# Designing a minibinder for limonene-1,2-epoxide hydrolase

The target is limonene-1,2-epoxide hydrolase from Pseudomonadota.

Target sequence: MSESGVRPEMTTNIQKVEAFVAAWNEGNAAHIIAAFAPDAIYHNIPMPAVEGKDQIAGTIQGLLAAMTEIDWRIMAIAQAGDGSVLTERVDAFVMGGQRISLPVMGIFEFRDGSIRRWADYFDLESYQRQLAGTTAAE

Starting binder sequence: MSQAEKVSKRSLNFQKHILRVIQKIINNPDPRDVEIAEFYLEMLLKLVTEEEIKELYDEDEREAFELIVKIFNQ

Structure prediction before any mutation:
Amino acid sequence: MSESGVRPEMTTNIQKVEAFVAAWNEGNAAHIIAAFAPDAIYHNIPMPAVEGKDQIAGTIQGLLAAMTEIDWRIMAIAQAGDGSVLTERVDAFVMGGQRISLPVMGIFEFRDGSIRRWADYFDLESYQRQLAGTTAAE
Amino acid sequence: MSQAEKVSKRSLNFQKHILRVIQKIINNPDPRDVEIAEFYLEMLLKLVTEEEIKELYDEDEREAFELIVKIFNQ
Repeated sequence: MSESGVRPEMTTNIQKVEAFVAAWNEGNAAHIIAAFAPDAIYHNIPMPAVEGKDQIAGTIQGLLAAMTEIDWRIMAIAQAGDGSVLTERVDAFVMGGQRISLPVMGIFEFRDGSIRRWADYFDLESYQRQLAGTTAAE
Repeated sequence: MSQAEKVSKRSLNFQKHILRVIQKIINNPDPRDVEIAEFYLEMLLKLVTEEEIKELYDEDEREAFELIVKIFNQ
């Protein structure tokens, strides 16, 4: 087994993102929030970014209070040369009595082992239709 | 396969998927899709290397990449 410069007690950025997604699936707000740098940015495009770990924590707690049966699945994952991790996911959960399934593309930028920026894109119209109980747009 | 090689293989597959998504958007443009395409391009540019484009993209993929970069970077 070749060494990639990672010591046994270190975790790769890909492994950190896998654990982060697992924390969402467990509803573990503390582990999710702990992953962020103090000055991190959380951005669901095209909505305004949420800046700073304290404001991000409030957002995460609100989301977890509204979501049940969380089943986020990583379909593809890659690390960029700058240490960023990119994911293609399907994020499934129940909200407002509706079962939601959203394809998501995400970027996780890291600084000193913590998430400095998490940006996701998903189709907002599809999400809104699923929440209302109608089928996704053609 | 080493960890570095696994990461590179995952990245190349991801790049080609992203490229196809952007191509679809620019061939059927919608104002709502411009921000989406810019985000996907941000992802692609984080992953791509000149070596991969030269050696692992086919001719159509290289042409698509060059056109996409030109459209969005002026």

All structures and binding outcomes here are computed, not measured.

## F39E

Is F39E a gain, a loss or neutral for binding? A large predicted loss. Binder F39, on helix 2, lies against target I45, M105, I107, A119 and Y121, whereas the glutamate variant cannot be placed reliably. This greasy patch probably cannot compensate for burying a charge. The starting design remains the baseline.

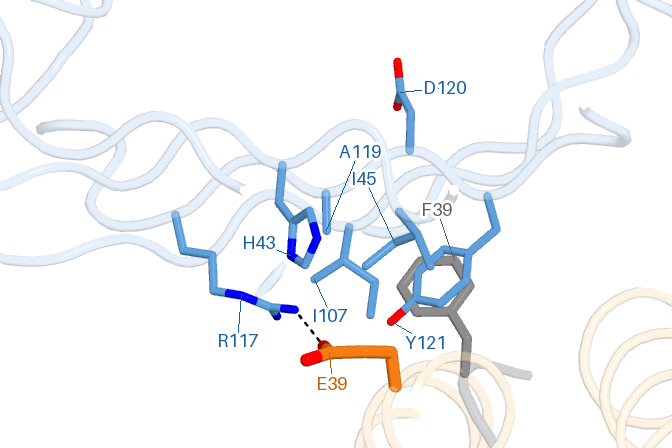
F39E near target I45, I107 and Y121, with the old side chain gray, the new one orange and target residues blue. Each close-up shows one of several predicted models, with close polar atoms joined by dashes; the text follows the consensus of the predictions, so the two can differ.

## R10I, F14N and I36M

Does this trio bind worse than the baseline? Yes, it is predicted to, and its position becomes uncertain. On helix 1, binder R10 grazes the target, while F14 covers target A76, I77, A78, L86, T87, E88 and M105. Binder I36, on helix 2, meets target Y121. Polar asparagine may suit the ring's site poorly, but the three effects cannot be separated. None is kept.

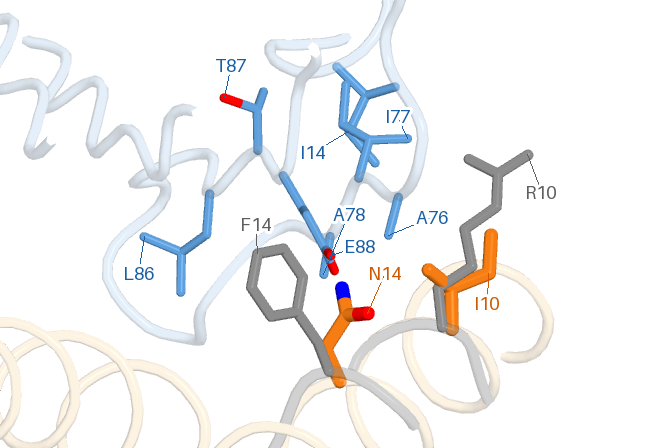
F14N and R10I beside target I77, A78 and L86.

## R32Y, I36T and M43I

What do these mutations do to the interaction? They loosen it greatly in the prediction, leaving no dependable pose. Binder R32 loses the charge that pairs with target E125, position 36 turns more polar, and branched isoleucine replaces the flexible M43 lying against target L86, M105 and I107. Any could contribute, and all are dropped.

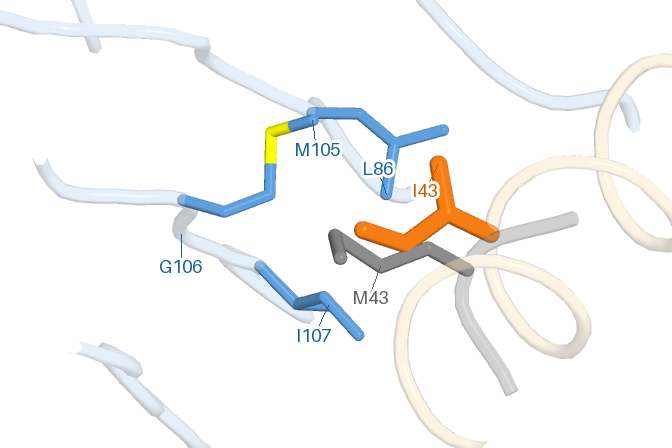
M43I beside target L86, M105 and I107.

## I18T, E35M and E42R

Does binding go up, down or stay flat with this set? Far down, by prediction, with no settled placement. In the baseline, binder I18 brushes target M105, E35 rests on target I45 and P46, and E42 forms a salt bridge with target R117. Arginine at 42 might repel R117, though it is not tested alone. The baseline stays.

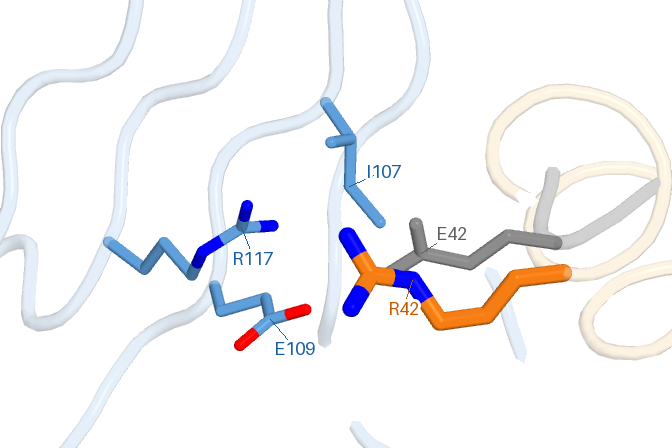
E42R beside target I107, E109 and R117.

## F14K

Would the binder do better or worse after F14K? Much worse, the prediction says. The ring's broad contact around target A76, A78 and L86 gives way to an uncertain pose. Despite nearby target E88, the site seems too nonpolar for lysine, which is discarded.

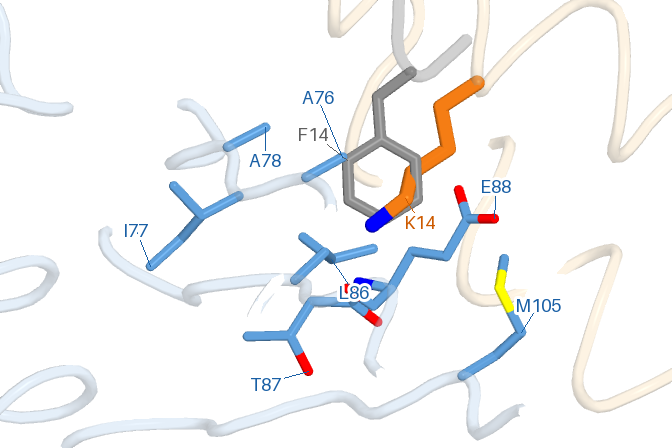
F14K beside target A76, L86 and E88.

## F14M

Is F14M a gain, a loss or neutral? A predicted gain. Methionine keeps target A76, I77, A78, L86 and T87 but gives up E88 and M105, and binder R32 loses its salt bridge. Unlike asparagine or lysine, methionine is hydrophobic, and its flexibility may improve the fit. This becomes the baseline.

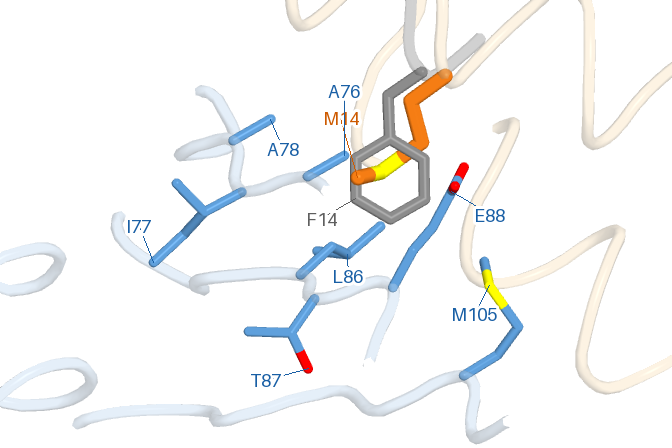
F14M beside target A76, A78 and L86.

## I36A

Is the I36A variant a worse binder than the baseline? No, it is predicted to be better. Alanine still touches target Y121, binder R32 regains target E125, and binder F39 adds target G106. Removing a branched side chain may let helix 2 settle more comfortably. The mutation is carried forward.

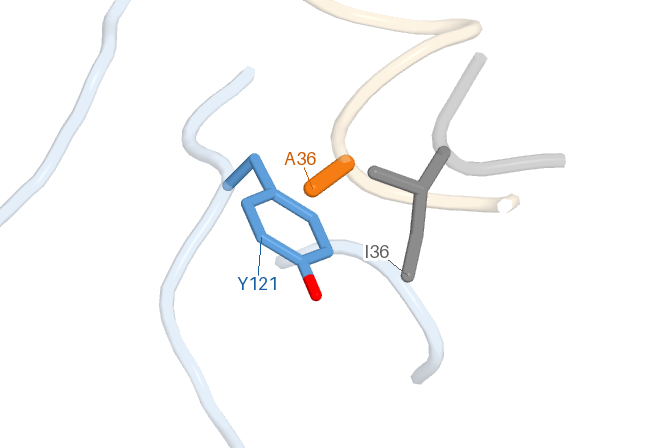
I36A beside target Y121.

## K46S

What does K46S do to the interaction? It sharply loosens the modelled interaction, and the pose becomes unreliable. Binder K46 forms salt bridges with target D82 and E109 and lies along target S84, L86 and I107. Serine presumably lacks both the reach and the charge for this job, so lysine stays.

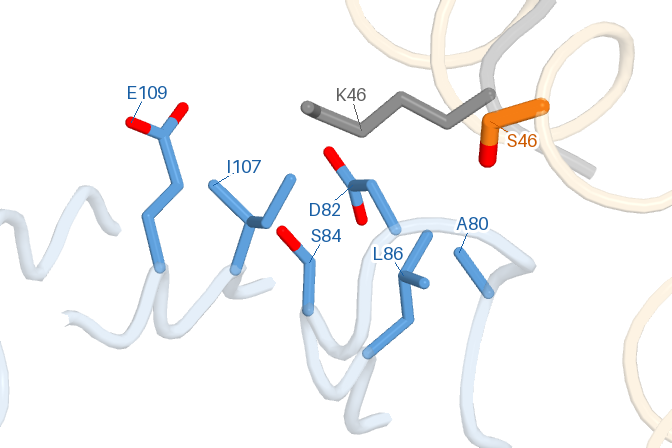
K46S beside target D82, I107 and E109.

## F39Y

Does F39Y send binding up, down or nowhere? Steeply down, as computed. Tyrosine keeps most of the ring's contacts, loses target G106 and D120, and hydrogen bonds to the backbone of target M105, I107 and A119. Those bonds may not repay the cost of burying a hydroxyl and making room for it. F39 is retained.

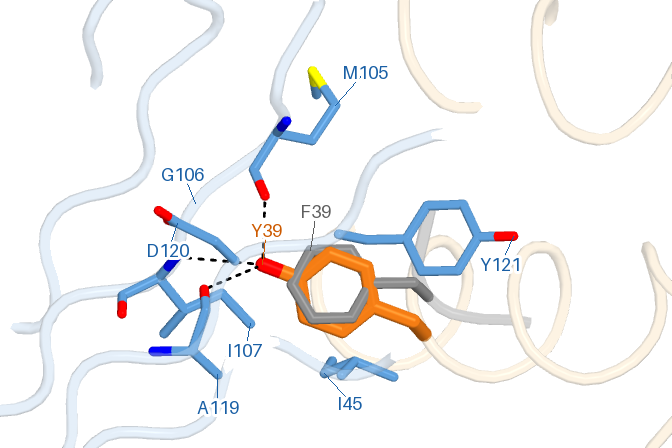
F39Y beside target M105, I107 and A119.

## L47W

Is binding better or worse after L47W? It is expected to be much worse. Binder L47, on helix 2, sits against target A80 and L86, while the tryptophan variant has no trustworthy pose. The larger side chain probably does not fit, and it is set aside.

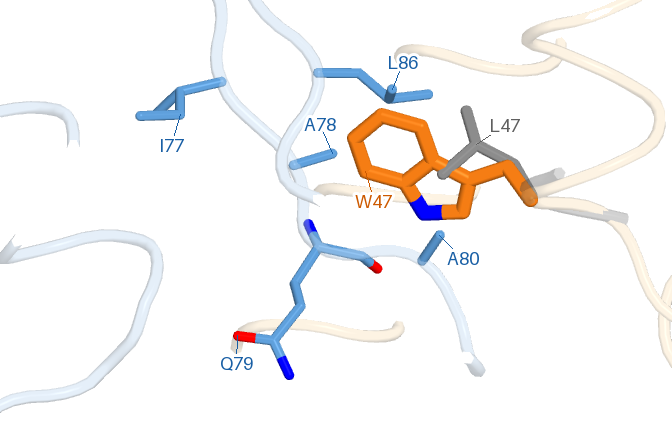
L47W laid onto the earlier design's pose, near target A80 and L86.

## I18H

Does I18H count as a gain, a loss or neutral? A large computed loss. Binder I18 has no consistent target contact in this baseline. Histidine touches target M105 and hydrogen bonds to target E88, while binder F39 loses target G106. These contacts hardly explain the drop; perhaps isoleucine supports the binder's own fold. It stays.

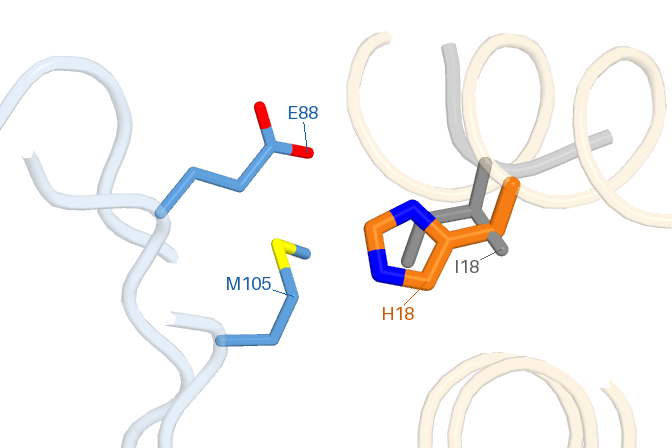
I18H beside target E88 and M105.

## A36M

Does A36M leave binding worse than the baseline? No, predicted binding improves. Methionine, like alanine, touches target Y121, and binder R32 again loses its salt bridge. The contacts do not explain the gain, although both residues favor helices more than the original isoleucine does. M36 joins the baseline.

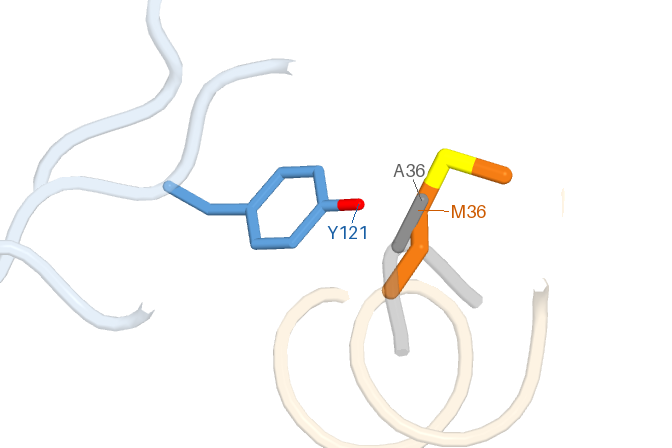
A36M beside target Y121.

## F39L

How does F39L change the interaction? It is predicted to loosen it greatly. Leucine keeps target I45, I107 and Y121 but misses M105, G106, A119 and D120. Elsewhere, binder H17 gains a hydrogen bond to target E88 as binder M14 loses touch with it. Leucine apparently underfills the site and is not adopted.

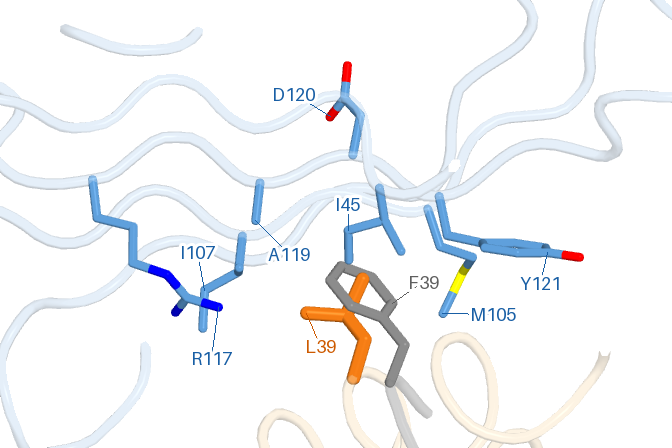
F39L beside target I45, I107 and Y121.

## S11L

Is binding up, down or flat with S11L? Far down in the prediction. Binder S11, on helix 1, skims target A78 and Q79. Leucine presses on A78, while binder M14 loses target E88 and binder E35 loses target Y121. The added bulk may nudge the binder out of place, so serine remains.

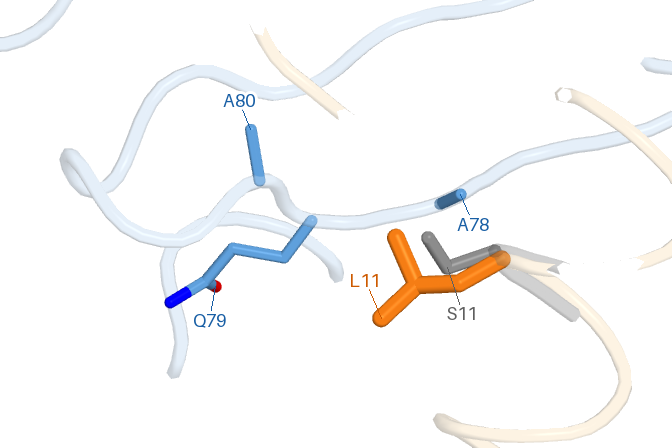
S11L beside target A78 and Q79.

## V7L, H17I and M36A

Would the binder fare better or worse with these three mutations? Better, as modelled. Binder L7 brushes target I14 and Q79, where valine made no lasting contact. I17 rests on target E88, which histidine only grazed, and A36 keeps target Y121.

Binder R10 gains contact with target A78 and a hydrogen bond to the backbone of target I77, and R32 recovers its salt bridge. Binder M14 and E35 lose target E88 and Y121, respectively. Helix 1 may sit better, but no single mutation can take the credit. All three are kept.

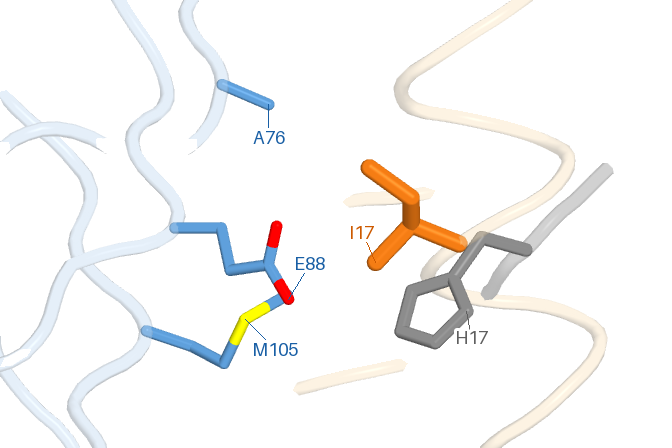
H17I beside target A76, E88 and M105.

## L47E

Is L47E a gain, a loss or neutral? A large predicted loss, with no reliable placement. Glutamate brings a charge to the spot where leucine covers target A80 and L86. Taken with tryptophan, this suggests the site needs a hydrophobic side chain of moderate size. The baseline stands.

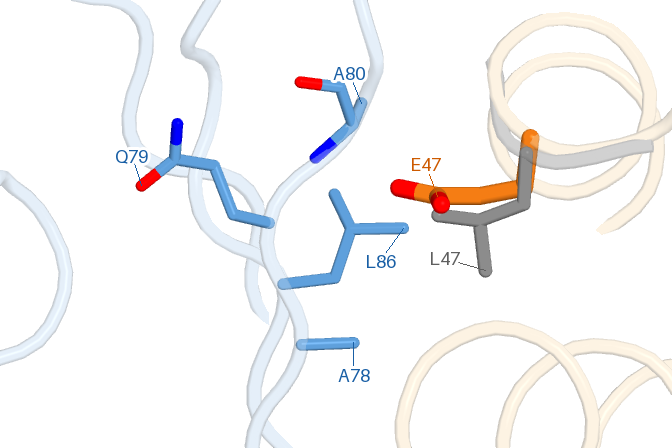
L47E laid onto the earlier design's pose, near target A80 and L86.

## The resulting design

The best design comes from the V7L, H17I and M36A round. Relative to the start it carries V7L, F14M, H17I and I36A, and it is predicted to bind far better, through a confidently modelled interface.

Final sequence: MSQAEKLSKRSLNMQKIILRVIQKIINNPDPRDVEAAEFYLEMLLKLVTEEEIKELYDEDEREAFELIVKIFNQ

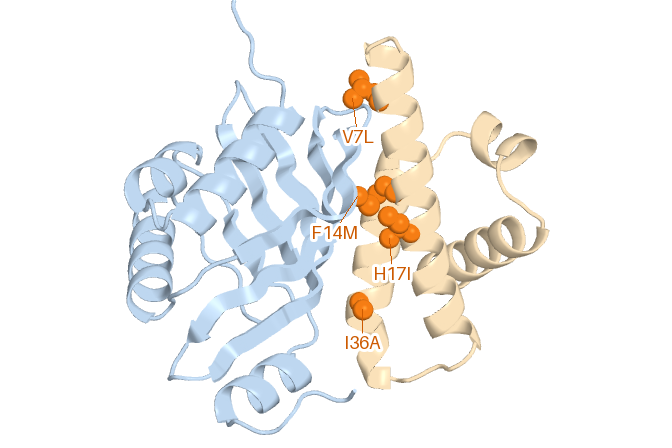
The whole final complex, with the target pale blue, the binder pale orange and side chains that differ from the start as orange spheres.

## What this target wants

The predictions favor two helices laying nonpolar side chains across the target's strands. Binder position 39 needs phenylalanine against target I45, M105, I107, A119 and Y121. Position 14 favors methionine over target A76 to A78 and L86, and position 47 favors leucine. Binder Y40 and M43 extend the packing, while position 36 accepts alanine or methionine.

Among the charges, the predictions favor keeping binder K46 between target D82 and E109. Binder E42 also pairs with target R117, though its importance is not isolated. The bridge from binder R32 to target E125 seems dispensable, since designs improve both on losing it and on regaining it.

The predictions argue against charges at binder positions 14, 39 and 47, tyrosine or leucine at 39, extra bulk at 11 and 47, and histidine at 18. Here, fit appears to matter more than added hydrogen bonds.